Tuning a nanobody against a Spiroplasma nuclease

A phenylalanine at the start of a helix is the landmark of this site on the putative pre-16S rRNA nuclease from Spiroplasma. Beside it lie a short loop and a second helix, where methionine and isoleucine are set among glutamates. The binder was a nanobody, a single antibody domain whose framework carries the loops CDR1, CDR2 and CDR3. All structures and binding effects described here were computed predictions, not measurements.

Target sequence: MAKYIGLDLGSKTVGIATSEGYFSNPKETIRFQEYNFLEAVNKLDIFLKKEGFEKIAIGYPKNMNGSTGERVEMVEEFIKIMLEQNLVIEEQIERVDERLTTRMAKQIMISADLSRKKQKENKDQLAAKLILETYLNSIK

Starting nanobody: QVQLVESGGGLVQPGRSLRLSCAASGYTISDRWVAWYRQAPGKQRELVASISRDGGAYYADSVKGRFTISRDNGKNTVYLQMNSLKPEDTAVYYCNVFAAKYWGQGTQVTVSS

Residues are numbered sequentially along each chain, not by an antibody scheme. At the start, the binder's Trp33 lay against that phenylalanine, the target's Phe37, while framework residues Tyr37, Leu47 and Trp103 met the target's Gln33, Asn36 and Leu38. Each trial altered the best design so far, called the incumbent. Changes always refer to the binder.

The first trial combined Asp54Tyr and Tyr58Leu in CDR2, which seemed to hurt predicted binding badly. Asp54 had sat near the like charge of the target's Glu73, while Tyr58 had packed against the target's Tyr35 and hydrogen-bonded to Glu70. Leucine lacks both the ring and the hydroxyl, a plausible cost, although either change could have been responsible. The variant had no reliable docked position, so its contacts were unknown, and the starting design stayed.

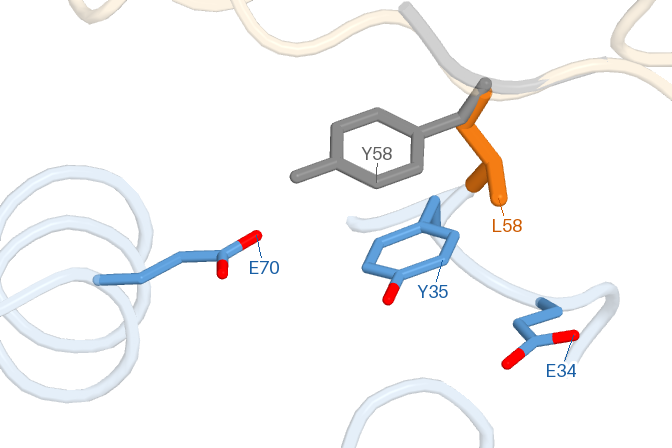
Tyr58Leu overlaid on the earlier pose near target Glu34, Tyr35 and Glu70, with the old side chain gray, the new one orange and target residues blue. These views use one predicted model apiece and draw its polar contacts as dashes; the text follows the consensus of the predictions, so the two can differ.

With Tyr58Arg in CDR2 and Ala100Ile in CDR3, the predicted verdict was severe impairment. Arginine might have paired with the target's Glu70, but it is a flexible substitute for an aromatic ring. Isoleucine added branched bulk where alanine had only grazed the target's Gln85. No dependable model of the complex emerged to separate these effects.

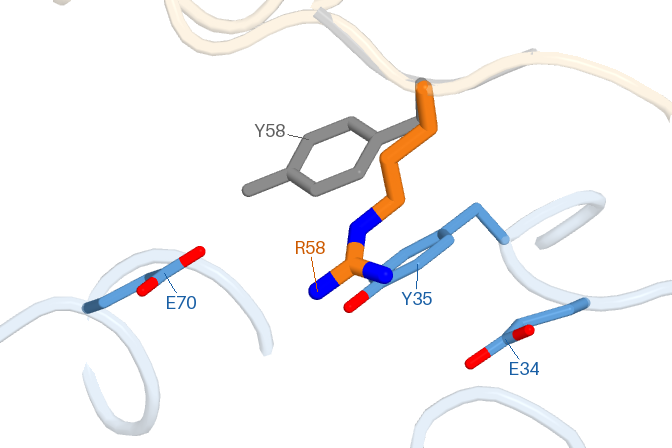
Tyr58Arg overlaid on the earlier pose, with target Glu34, Tyr35 and Glu70.

The Lys101Gln variant, changed in CDR3, was predicted to lose much of its affinity. Lys101 had merely brushed the target's Asn86, yet without it the binder could not be placed with confidence. Losing a positive charge near an acidic surface may have mattered, but the contacts did not explain so large a drop.

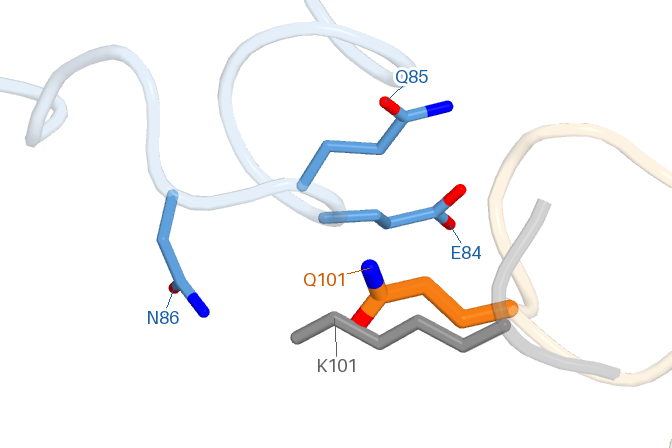
Lys101Gln overlaid on the earlier pose, with target Glu84, Gln85 and Asn86.

Under Trp33Lys, in CDR1, the modelled interface became far weaker. The tryptophan had rested on the target's Phe37, Met74 and Glu77, and the lysine variant found no convincing fit. Although lysine complements glutamate in charge, its thin chain probably could not cover the nonpolar surface that the broad indole ring had shielded from water.

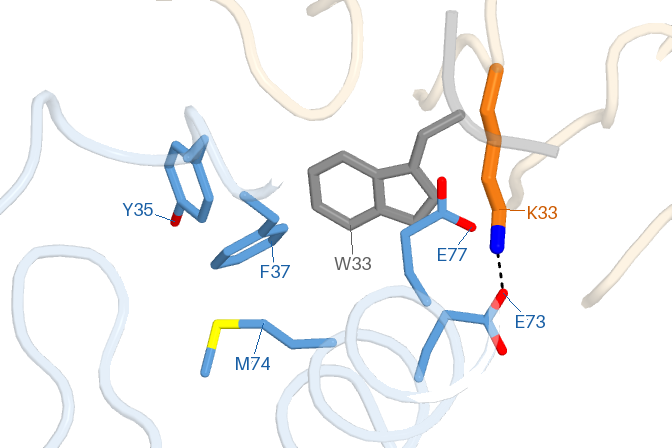
Trp33Lys, with target Tyr35, Phe37, Glu73, Met74 and Glu77.

Swapped into the incumbent, Arg32Met in CDR1 and Asp54Asn in CDR2 sharply impaired predicted binding. Arg32 had formed salt bridges with the target's Glu77 and Glu84 while lying against the like-charged Lys80. Methionine cannot form such bridges, and that loss may have outweighed any relief from neutralizing Asp54 beside the target's Glu73. The docking was too uncertain to check this, and the starting design remained the incumbent.

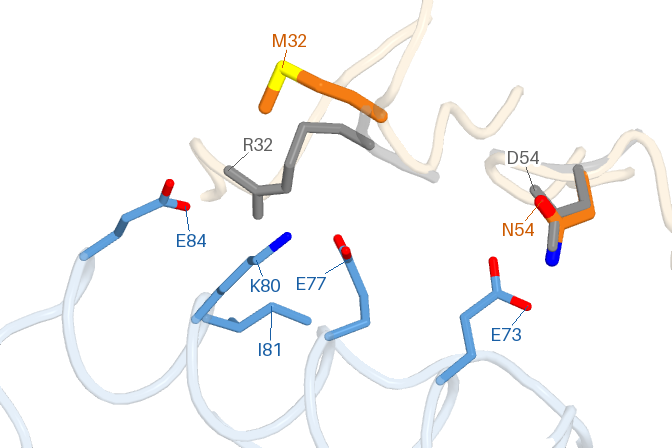
Arg32Met and Asp54Asn overlaid on the earlier pose, with target Glu73, Glu77, Lys80, Ile81 and Glu84.

After Ser52Thr and Gly56Lys in CDR2, together with Phe98Leu in CDR3, predicted binding improved. Gly56 had made no lasting contact, whereas Lys56 lay against the target's Glu70 and formed a salt bridge with it. Leu98 kept the packing on the target's Ile81 that phenylalanine had provided, and Thr52 gave up serine's faint touch on Glu73. The new charge pair was an attractive explanation, but no change was tested alone. All three were carried forward.

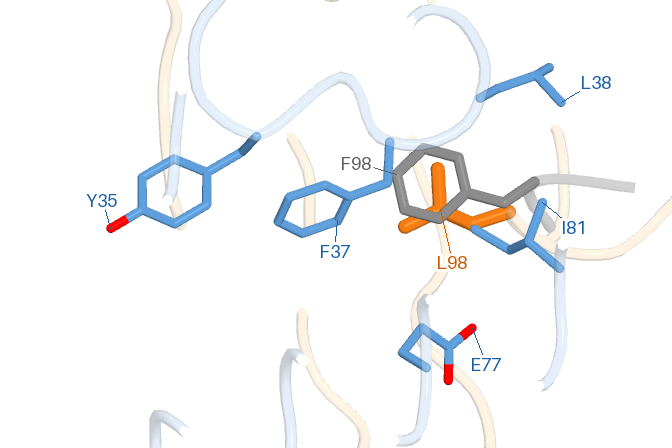
Phe98Leu, with target Tyr35, Phe37, Leu38, Glu77 and Ile81.

Next came Trp33Leu in CDR1 with Leu98Asp and Ala100Leu in CDR3, which appeared to do great harm to predicted binding. Leucine offered the target's Phe37 and Met74 less surface than tryptophan, and aspartate put a charge where Leu98 had met the nonpolar Ile81. Ala100 had been hydrogen-bonding to the target's Glu84 through the backbone, a contact that a larger side chain might disturb. Any of these could explain why the variant never settled into a credible position, and the incumbent stayed.

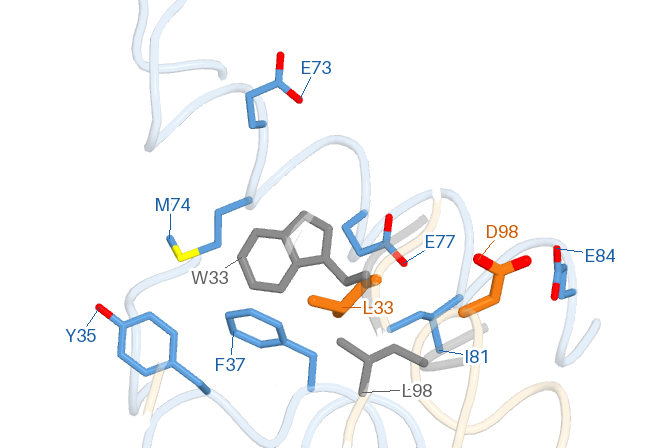
Trp33Leu and Leu98Asp overlaid on the earlier pose, with target Tyr35, Phe37, Glu73, Met74, Glu77, Ile81 and Glu84.

When Tyr58Thr in CDR2 was introduced with Asn96Leu and Leu98Phe in CDR3, the computed result was a heavy loss of binding. Phenylalanine at 98 had already packed on the target's Ile81 in the starting design, making it the least likely culprit. Asn96 had only skimmed the target's Leu38. Suspicion fell mainly on threonine, which has a hydroxyl but is probably too short to reach the target's Tyr35 and Glu70, though no trustworthy complex was available to confirm it.

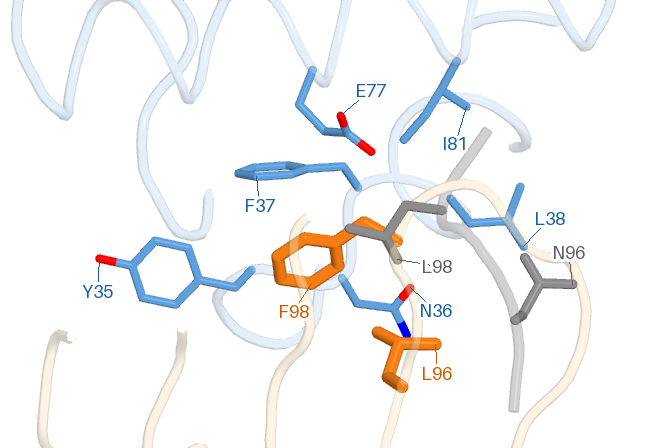
Leu98Phe and Asn96Leu, with target Tyr35, Asn36, Phe37, Leu38, Glu77 and Ile81.

The variant carrying Arg32Leu in CDR1 and Tyr58Lys in CDR2 was expected to have far less affinity than the incumbent. Leucine could not keep the arginine's salt bridges to the target's Glu77 and Glu84, and lysine offered no ring to the target's Tyr35. The binder's placement became unreliable. Lysine might have reached Glu70, but that possibility did not rescue the pair.

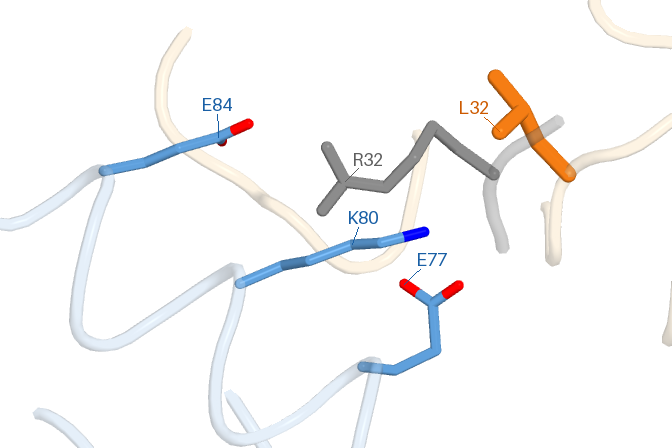
Arg32Leu, with target Glu77, Lys80 and Glu84.

Under Arg53His in CDR2 and Lys101Asn in CDR3, the predicted interface grew stronger, and both changes entered the incumbent. Arg53 had sat near the target's Lys80, while the shorter, mostly neutral histidine made no steady contact, presumably easing repulsion. Asn101 packed against the target's Gln85, which lysine had hardly reached. Elsewhere, the binder's Tyr37 gained packing and a hydrogen bond with the target's Asn36, and Tyr58 gained packing on Glu70, while Arg32 lost its bridge to Glu77 and its packing on Lys80. Neither change could be credited alone. Since glutamine at 101 had fared badly, simply removing that charge was an unlikely explanation.

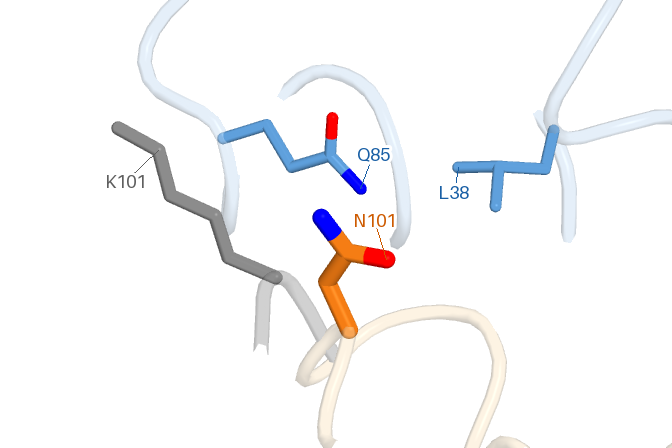
Lys101Asn, with target Leu38 and Gln85.

Placed in this incumbent, the CDR3 changes Leu98Gly and Ala100Leu greatly weakened modelled binding, leaving no clear bound arrangement. Glycine removed the side chain that had covered the target's Ile81. Leucine enlarged position 100, where alanine now only just touched the target's Glu84. This trial could not apportion the loss between them.

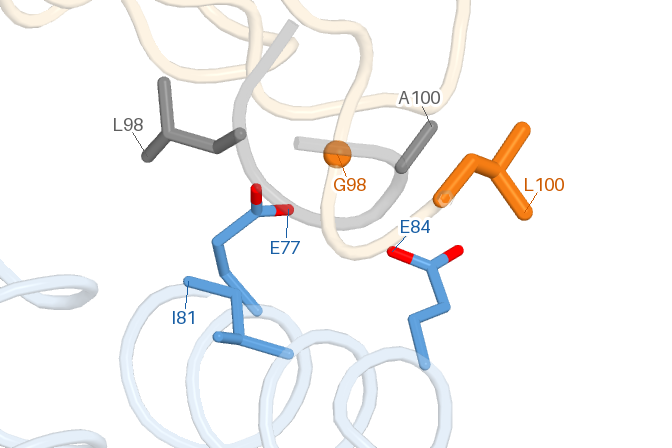
Leu98Gly and Ala100Leu, with target Glu77, Ile81 and Glu84.

After Leu98Gly alone, predicted binding deteriorated steeply, again without a believable fit. This change was therefore enough to account for the previous result, leaving the effect of Ala100Leu unknown. Both leucine and phenylalanine had packed on the target's Ile81, so the position seemed to need a substantial hydrophobic side chain. Glycine may also have made CDR3 too flexible.

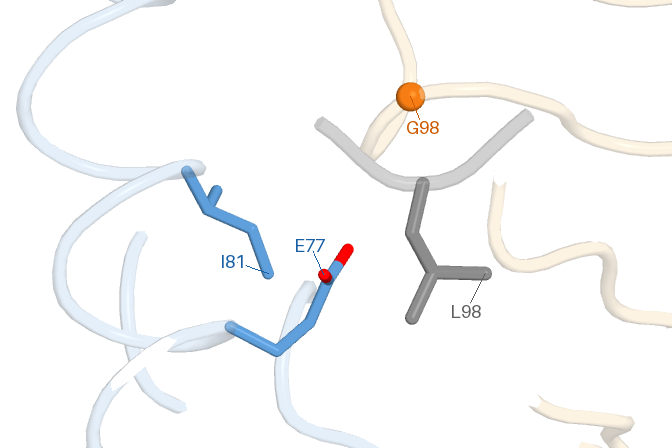
Leu98Gly overlaid on the earlier pose, with target Glu77 and Ile81.

The single CDR2 change Tyr58Val seemed to damage predicted binding severely. In the incumbent, the tyrosine lay against the target's Tyr35, Glu70 and Met74 and hydrogen-bonded to Glu70. Valine kept some hydrophobic character but neither the reach nor the hydroxyl, and the variant could not be docked convincingly. This supported the suspicion that losing the tyrosine had contributed to the earlier declines involving position 58.

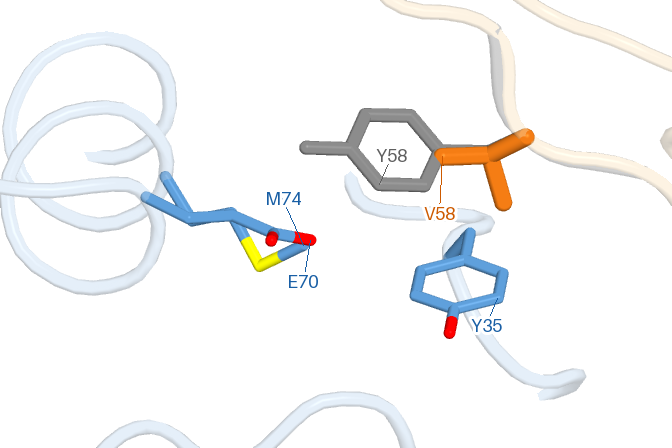
Tyr58Val overlaid on the earlier pose, with target Tyr35, Glu70 and Met74.

With Arg32Gln in CDR1 and Asn96Ser and Ala99Leu in CDR3, the computed verdict was a large impairment. Glutamine lacked the charge for the remaining salt bridge to the target's Glu84, and serine shortened a residue that scarcely met Leu38. Ala99 had nestled against the target's Lys80, Ile81 and Glu84, where leucine may have been too bulky. The binding geometry was left unresolved, as was each change's share, and the incumbent stood.

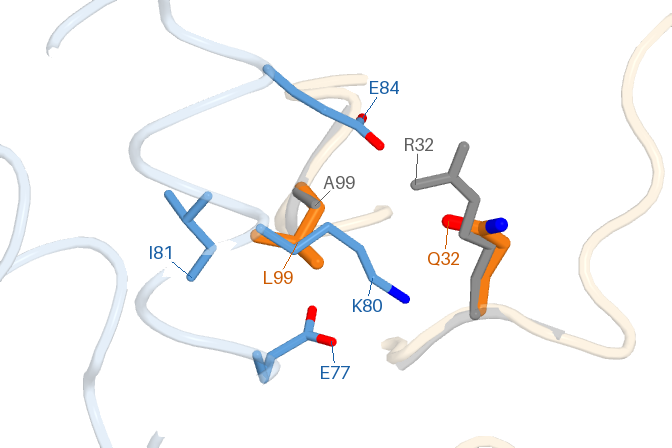
Ala99Leu and Arg32Gln overlaid on the earlier pose, with target Glu77, Lys80, Ile81 and Glu84.

The Trp33Ile variant, altered only in CDR1, was predicted to lose affinity heavily. The indole had by now spread across the target's Phe37, Glu73, Met74 and Glu77, and with isoleucine no secure placement was found. Taken with the lysine and leucine variants, this suggested that hydrophobicity alone was insufficient and that the ring's size and flatness mattered.

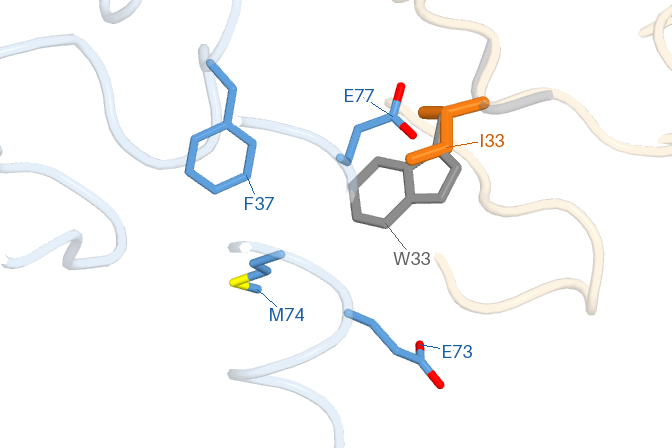
Trp33Ile overlaid on the earlier pose, with target Phe37, Glu73, Met74 and Glu77.

Under Asp54Lys, in CDR2, the modelled interface became stronger, and the change was kept. Aspartate had faced the like charge of the target's Glu73, whereas lysine packed against that glutamate and formed a salt bridge. Because this change came alone, the gain belonged to it, most likely through turning repulsion into attraction. Tyrosine and asparagine had also removed the negative charge, but their companion changes obscured any benefit.

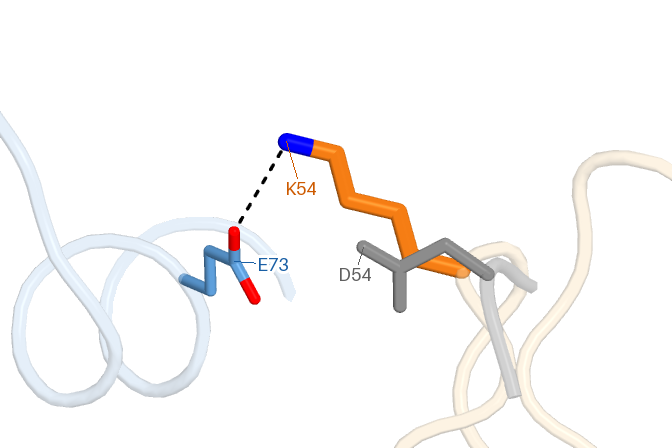
Asp54Lys, with target Glu73.

That variant was the best design overall, with a confidently modelled interface and far better predicted binding than the start. It carried Ser52Thr, Arg53His, Asp54Lys, Gly56Lys, Phe98Leu and Lys101Asn.

Final nanobody: QVQLVESGGGLVQPGRSLRLSCAASGYTISDRWVAWYRQAPGKQRELVASITHKGKAYYADSVKGRFTISRDNGKNTVYLQMNSLKPEDTAVYYCNVLAANYWGQGTQVTVSS

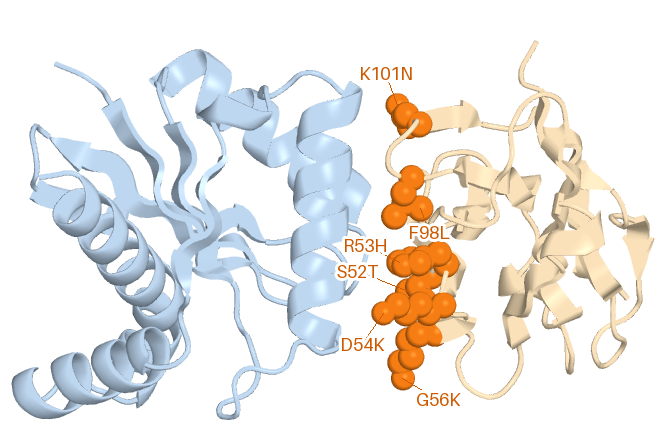
The whole final complex, with the target pale blue, the binder pale orange and side chains that differ from the start as orange spheres.

For this target, the predictions favored a binder built around large aromatic and hydrophobic side chains: Trp33 over the target's Phe37 and Met74, Tyr58 against Tyr35 with a hydrogen bond to Glu70, and Leu98 on Ile81. Single changes showed that shrinking any of these was predicted to be costly. The binder's framework Tyr37, Leu47 and Trp103 added contacts along the target's Gln33 to Leu38 stretch, but were never varied.

Around that core, the predictions favored positive side chains facing glutamates, most clearly Lys54 opposite the target's Glu73. Arg32 opposite Glu84 looked worth keeping, though it was never changed alone, and Lys56's bridge to Glu70 was no longer a steady contact in the final model. Evidence from combined changes also leaned toward small residues at 99 and 100, asparagine at 101, and no positive charge at 53 near the target's Lys80. The clearest things to avoid were aspartate at 54, glycine at 98, and trading either aromatic ring for a smaller or charged side chain.